A binder for this site on a methyltransferase domain from Nocardia faced a mixed chemical problem. The target's strands offered backbone groups that needed hydrogen-bond partners, its hydrophobic side chains needed covering, and charged residues lay close to both. The starting design was a 73-residue minibinder that paired its strands with the target's and laid a helix alongside.

Target sequence: MPGARFQVADAVRLGADPAAAAELGAFDTIVDSALFHIFREDPGTRAAYVRSLHALCVPGGLVHVLALSDIDPGFGPRISDRLLRESFDAGWELEDLRPASYRGRVTPVVADQVAGLHVAENGTVETAAWLARVRRV

Starting binder: MKLEKLLEKELKVTPEEFKKMTEEEVMELIYDAVQDYLEETKGDDFSAFSISYLVLAREDDDELNIFIFKKAN

Predicted starting complex, target first:
């Protein structure tokens, strides 16, 4: 069983500071879950974040992104598939982008906004998402 | 954006097994690890609608680097 090493890092800063990124090394697989979509309305930070991913990913490596989709009404920072295509442009090759599901938990904060959706017995709802796979060129 | 470490937990797969997993399998593996952690340590304190995280992996080290975030207020 492999060990996992957890580190606290500012991913946006790593892309903006090559020395910090070089200290971590580079990775052949990166998984972004529900993180990219936070930058929906901040193009500057979004671009810096994607540069951080580029610095962290080896040439030929992969980044997988799971983000909330705007295809259906829902809660949270829902994005279009176009935002993914546009953000992972120069330096990336988009290999796949498809509809997917994200399991969100119904909390008191979101209860009114998920009313009318089917809430499973364990207190979760399935919401529309995008699952993208981009290759570092 | 300020990122906070959320999770310290060993994954139950080898790096070679991880490379062979489908995208959906990887997403489920990490989601389950985060949910197990929250149930064991925080209960509903971290039961946000979504939990934002970044996983960094490379096969040469036999290690996965996981950075789990929630957006700081």
């Amino acid at each position: 069983m492999p060990g996992a090493r957890f580190q606290v890092a500012d991913a946006v800063r790593l892309g903006a500071d090559p020395a910090a990124a070089a200290e971590l090394g580079a990775f052949d697989t990166i998984v972004d879950s529900a993180l990219f979509h936070i930058f929906r309305e901040d193009p500057g930070t979004r671009a810096a974040y994607v540069r951080s991913l580029h610095a962290l990913c080896v040439p030929g490596g992969l980044v997988h992104v799971l983000a909330l989709s705007d295809i259906d009404p829902g809660f949270g920072p829902r994005i279009s598939d176009r935002l993914l295509r546009e953000s992972f442009d120069a330096g990336w090759e988009l290999e796949d982008l498809r509809p997917a599901s994200y399991r969100g938990r119904v909390t008191p904060v979101v209860a009114d906004q998920v009313a009318g959706l089917h809430v499973a017995e364990n207190g979760t709802v399935e919401t529309a998402a995008w699952l993208a796979r981009v290759r570092r060129v | 954006m300020k990122l906070e470490k959320l999770l310290e937990k060993e994954l139950k797969v080898t790096p070679e097994e991880f490379k062979k997993m489908t995208e959906e399998e990887v997403m489920e593996l990490i989601y389950d690890a985060v949910q197990d952690y929250l149930e064991e340590t925080k209960g509903d304190d971290f039961s946000a609608f979504s939990i934002s995280y970044l996983v960094l992996a490379r096969e040469d080290d036999d290690e996965l680097n996981i950075f789990i975030f929630k957006k700081a207020n």

Every structure and outcome here was computed, with no laboratory measurement behind it. Each round applied mutations to the best design so far, called the template. Mutations were always in the binder, and target residues are labelled as such.

## Round 1: L7Q, D32L, R58Y

In the starting binder, L7 grazed target F6, and D32 formed a salt bridge with target R103. R58, in the second strand, lay against target F27 and hydrogen-bonded to the backbone of target L24. In the prediction, the variant looked like a worse binder than the template.

Q7 gained backbone pairing with target F6, but L32 had no stable partner and Y58 kept only the packing. The lost polar interactions may have outweighed the gain.

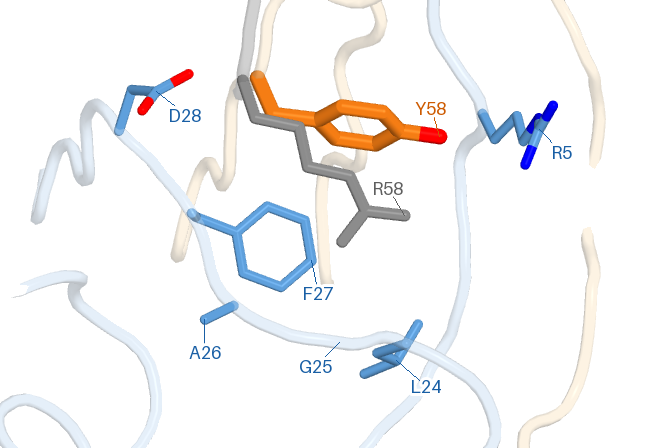
R58Y near target L24 and F27, with the old side chain gray, the new one orange and target residues blue. These views use one predicted model apiece and draw its polar contacts as dashes; the discussion ignores those that don't recur across predictions.

## Round 2: L54F

L54, in the second strand, sat among target I30, D32, L35 and L53. The computed effect of phenylalanine here was favorable for binding, and the variant became the template.

The ring kept target L35 and reached target A11 and L14, while the binder's first strand made additional contacts. A larger hydrophobic side chain probably filled this space better.

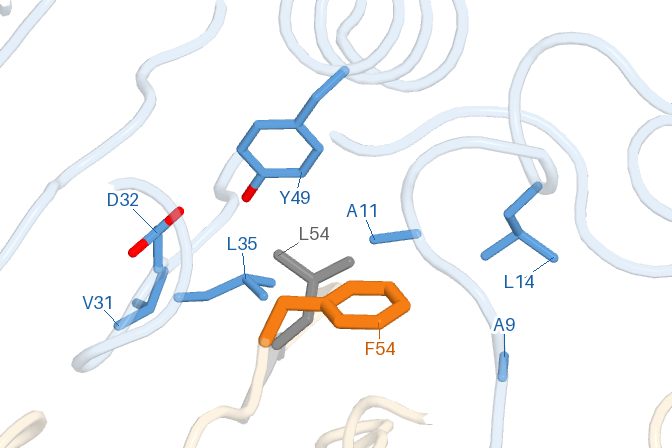
L54F among target A11, L14 and L35.

## Round 3: E23S, F49L

E23, in the second helix, touched target H64 and formed a salt bridge with target R133. F49, in a loop, covered a patch including target F75, V110 and V125. Versus the template, the double mutant was predicted to bind better, and both mutations were carried forward.

The binder shifted, bringing its M1 against target D10, A11 and L35. S23 hydrogen-bonded to target H64, and L49 met target F75, V110 and V114. Smaller side chains may have allowed better seating, though neither mutation was tested alone.

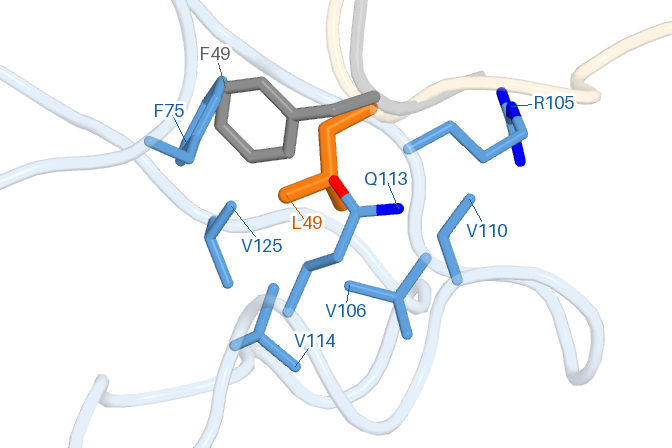
F49L beside target F75, V110 and V114.

## Round 4: A48H, A57P

Loop residue A48 brushed target R105, while A57 paired its backbone with target D28 and T29. Together the mutations greatly weakened predicted affinity.

Neither new residue held a contact, and the binder moved. Proline lacks an amide hydrogen and fits poorly within a paired strand, so it was the likelier cause.

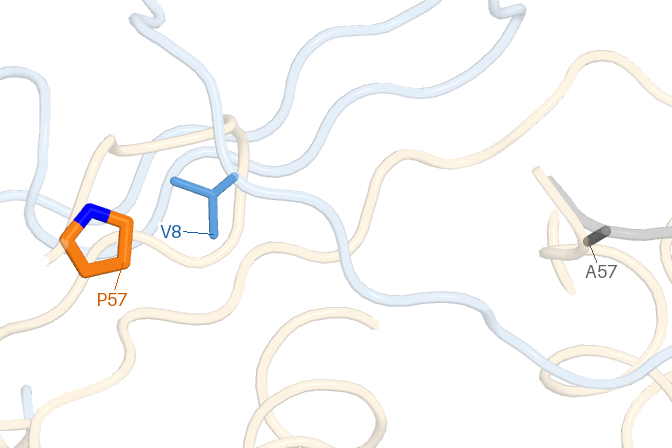
A57P with target V8, the old binder overlaid on the new pose.

## Round 5: L49V

L49 rested on target F75, V110 and V114. The modelled effect of valine on binding was about neutral, so leucine stayed.

In a shifted pose, V49 reached the same residues and paired its backbone with target R105. The patch seemed to accept either aliphatic side chain.

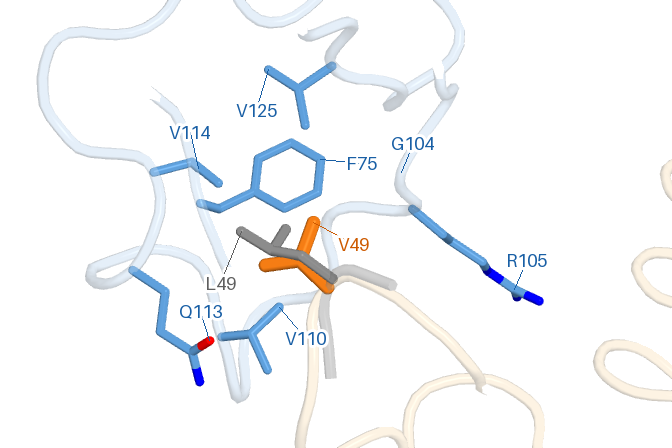
L49V near target F75, R105, V110 and V114.

## Round 6: L3Y, S50T, E59D

L3, in the first strand, paired with target A9 and touched target A11. S50 skimmed target Y102, and E59 made a backbone hydrogen bond to target D28. The variant's predicted binding underperformed the template's.

Y3 added contact with target L35, T50 settled against target Y102, and D59 kept its bond. However, binder F54 lost target I30 and Y49, suggesting that local gains came at the expense of hydrophobic packing elsewhere.

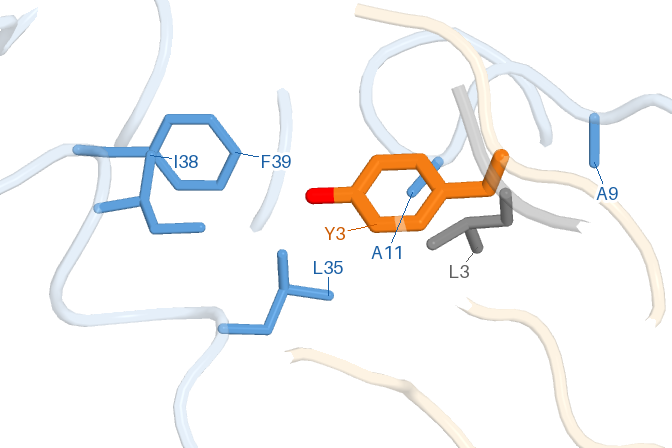
L3Y beside target A9, A11 and L35.

## Round 7: K2V, S23M

K2 lay loosely against target A9 and D10, and S23 hydrogen-bonded to target H64. As modelled, the variant looked like neither a better nor a worse binder, and the template was retained.

The pose changed, with V2 touching target Q7 and M23 lying on target V31 and H64. New nonpolar contact may have offset the missing hydrogen bond.

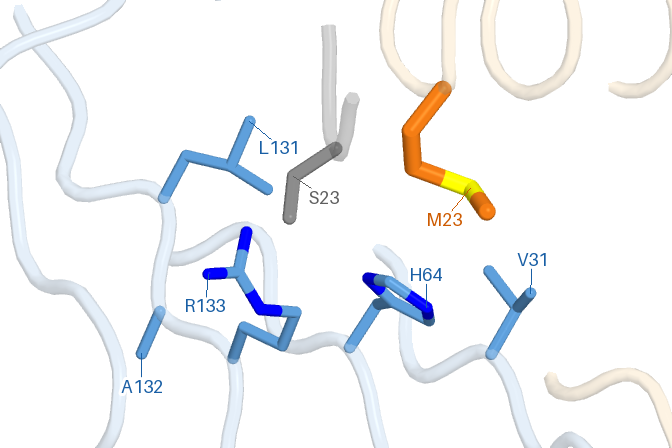
S23M near target V31, H64 and L131.

## Round 8: S47D, S50D, R58N

Loop residues S47 and S50 made glancing contact with target V110 and Y102, respectively, while R58 engaged target L24 and F27. The computed effect was strongly unfavorable for binding.

The binder moved, leaving D47 on target T107, D50 without a partner and N58 bonded to the backbone of target A26. Losing arginine's long packing surface could have contributed, as could the cost of drawing two carboxylates away from water.

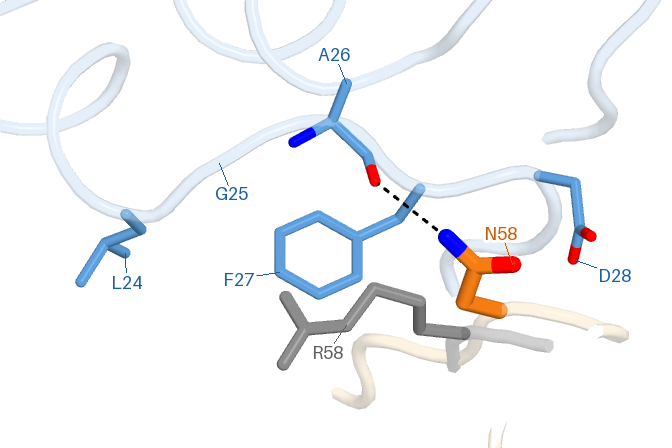
R58N beside target L24, A26 and F27.

## Round 9: T22E, E24D, L56Y

T22 only just reached target R133, and E24 formed a salt bridge with target R98. Binder L56 nestled against target F27 and I30. Versus the template, the variant was predicted to bind far worse.

E22 remained peripheral, the shorter D24 lost the salt bridge, and Y56 kept only target F27. Binder E59 also lost its bond to target D28. Both the shortened acid and a bulky, hydroxyl-bearing ring in a hydrophobic spot were plausible causes.

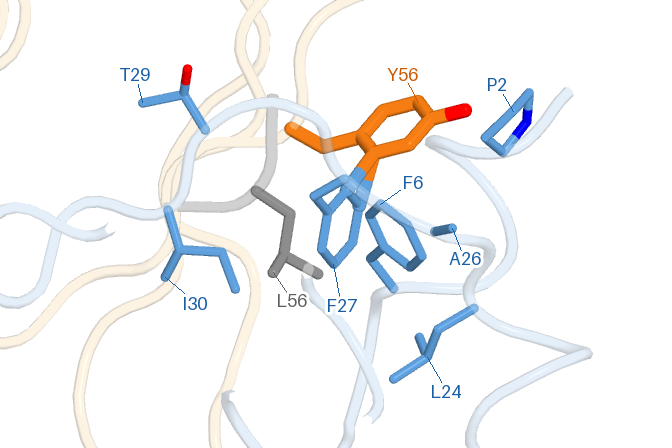
L56Y near target F27 and I30.

## Round 10: K2Y, L56F, F69W

K2 grazed target A9 and D10, binder L56 touched target F27 and I30, and F69, in the third strand, met target F6. The three aromatic replacements weakened predicted affinity.

Each touched more of the target, with both F56 and W69 reaching target L24. Meanwhile, binder S23 lost its packing on target H64, and R58 lost its hydrogen bond. The added bulk may have disturbed the overall fit.

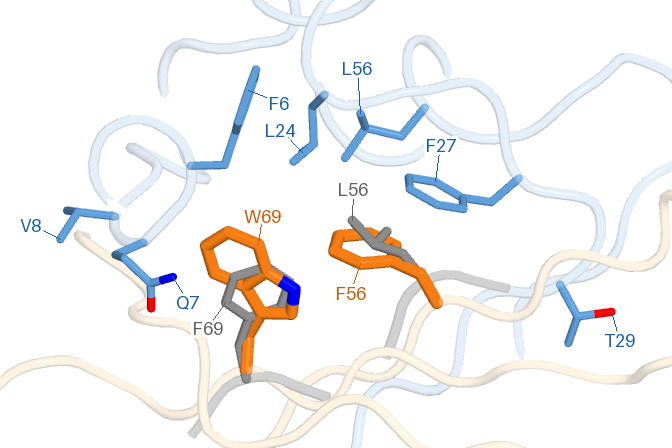
L56F and F69W among target F6, L24 and F27.

## Round 11: S47Y, A57S, R58L

S47 brushed target V110. A57 paired with target D28 and T29, and its neighbour R58 held target L24 and F27. The modelled effect on binding was severely detrimental.

The binder shifted, and none of the new residues kept a stable contact. This end of the second strand had apparently come loose, though no single mutation could be blamed.

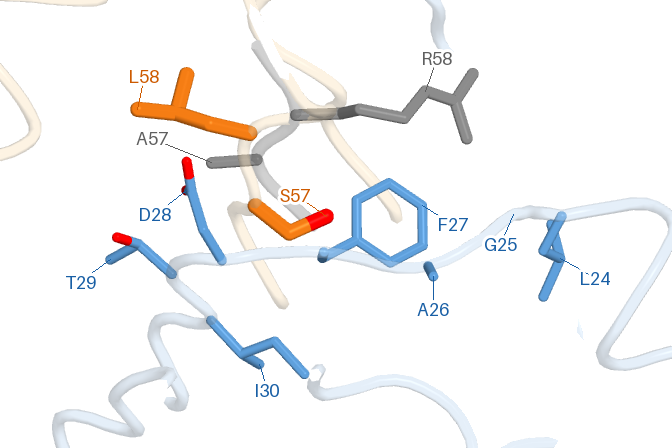
R58L and A57S with target L24, F27, D28 and T29.

## Round 12: F46L, S52N

Loop residue F46 had no lasting contact. S52 hydrogen-bonded to the backbone of target A34 and touched target L35. The variant's predicted binding roughly paralleled the template's, and it was not kept.

L46 scarcely reached target R105, while N52 preserved serine's interactions, suggesting that either small polar residue could serve. Binder R58 lost its bond to target L24 here too, so that bond alone seemed dispensable.

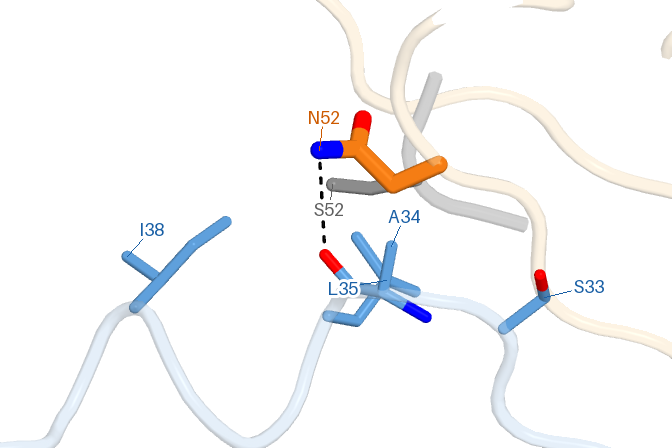
S52N beside target A34 and L35.

## Round 13: A57D

A57 paired with target D28 and T29 and also packed against the latter. With aspartate there, the design looked like a far worse binder in the prediction.

Backbone pairing survived, but the packing was lost and the pose changed. A carboxylate probably suited this spot poorly, being costly to bury and close to the acidic target D28.

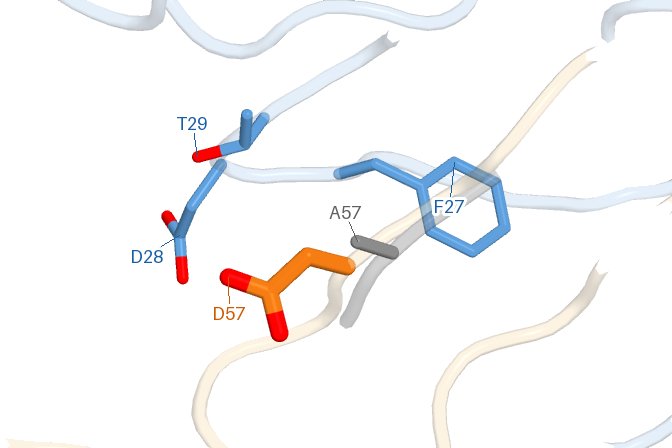
A57D near target F27, D28 and T29.

## Round 14: A48D, I51A, A57F

A48 skimmed target R105, I51 made a backbone hydrogen bond to target Y102, and A57 lay on target T29. The computed effect was favorable for binding, and all three mutations entered the template.

D48 touched target T107, and A51 kept the backbone bond. F57 retained strand pairing while covering target T29 and V31, and binder S47 gained backbone pairing with target R105. Wider nonpolar coverage and a better-seated loop were both reasonable explanations, but their contributions could not be separated.

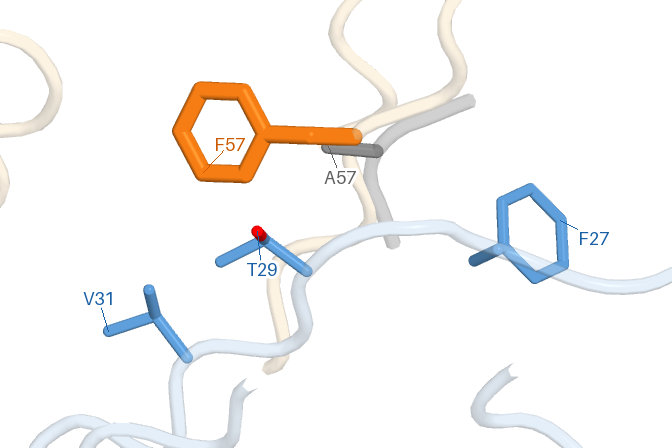
A57F beside target T29 and V31.

## Round 15: S23N, E59A

S23 hydrogen-bonded to target H64. E59 bonded through its backbone to target D28 and packed against it despite their like charges. Versus the new template, the variant was predicted to bind worse.

N23 added hydrogen bonds to target D96 and R133, while A59 kept its backbone bond but lost the packing. Extra bonds and less repulsion would ordinarily help, so the contacts did not readily explain this result.

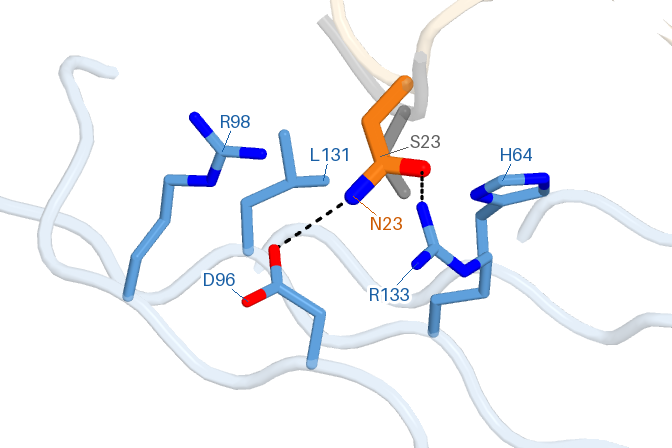
S23N among target H64, D96 and R133.

## Round 16: E24H, L56F

E24 formed a salt bridge with target R98 and touched target L131. Binder L56 sat among target L24, F27 and I30. The pair of mutations weakened computed affinity.

H24 lost the salt bridge, and F56 exchanged target L24 for target L56. As in rounds 9 and 10, the missing charge pair or an ill-fitting ring could have been responsible.

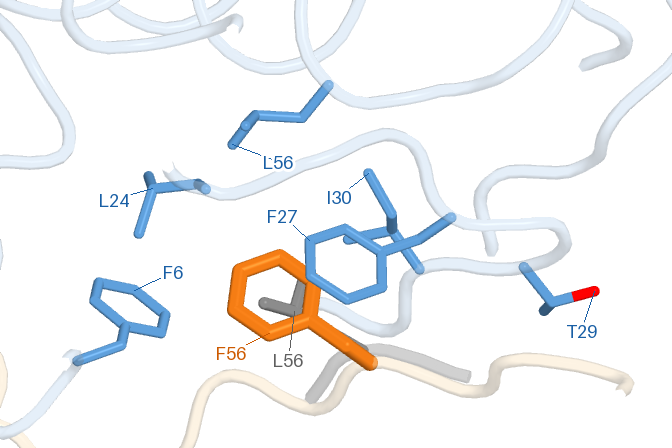
Binder mutation L56F near target L24, F27, I30 and L56.

## Round 17: K5V, Y53W

K5 paired its backbone with target Q7, close to the like-charged target R5. Y53 paired with target S33. The predicted effect on binding was strongly detrimental.

V5 touched target Q7 and V8 but lost the backbone pairing, whereas W53 kept its own and added packing on target S33. Weaker attachment of the first strand was a possible cause, although tryptophan's bulk could not be excluded.

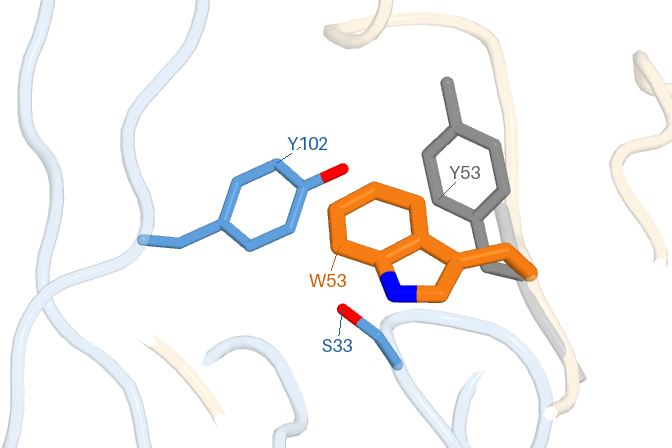
Y53W beside target S33 and Y102.

## Round 18: I30A

Binder I30, in the second helix, leaned on target V31. The alanine variant's modelled binding about matched the template's, and isoleucine stayed.

A30 still touched target V31, with some contacts gained and others lost elsewhere. The larger side chain apparently contributed little.

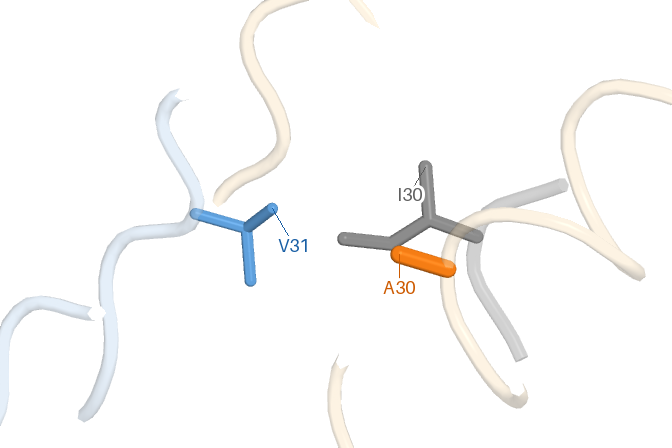
Binder mutation I30A next to target V31.

## The final design

The best design overall came from round 14 and carried E23S, A48D, F49L, I51A, L54F and A57F. It was predicted to bind far better than the start, and its interface was modelled with confidence.

Final binder: MKLEKLLEKELKVTPEEFKKMTSEEVMELIYDAVQDYLEETKGDDFSDLSASYFVLFREDDDELNIFIFKKAN

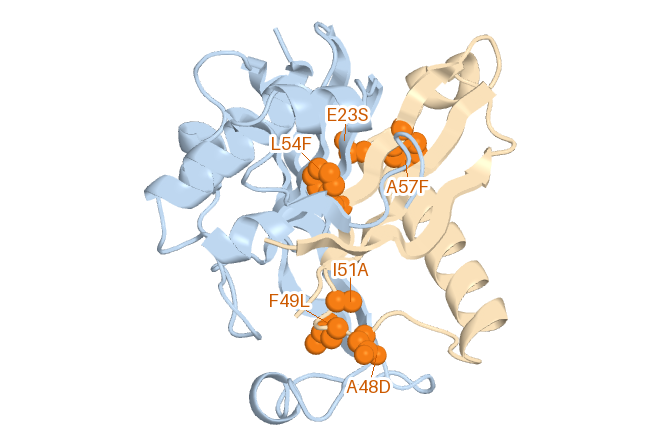
The whole final complex, with the target pale blue, the binder pale orange and side chains that differ from the start as orange spheres.

The predictions favored an interface built on backbone pairing, with the binder's second strand running along target D28 to S33 and its N-terminal segment along target Q7 to A11. Hydrophobic side chains completed the fit. Phenylalanine at binder position 54, finally lodged among target I30, L35, Y49, L53 and L56, was the only improvement tested alone. The best design also had leucine at 56, phenylalanine at 57 and arginine at 58.

Around this core, the predictions favored leucine or valine at binder position 49 for the patch at target F75 and V110, and a small hydrogen-bonding residue at 52. In the helix they favored serine at 23, facing target H64, with methionine apparently tolerated, and glutamate at 24 to reach target R98.

The clearest thing to avoid was aspartate at binder position 57. The predictions also disfavored designs with proline or serine there, aromatic rings at 56, replacements for E24 or R58, or K5V with Y53W, although all that evidence came from combined mutations. Overall, they favored nonpolar packing that left the strands paired, and additional contacts alone were no guarantee of better predicted binding.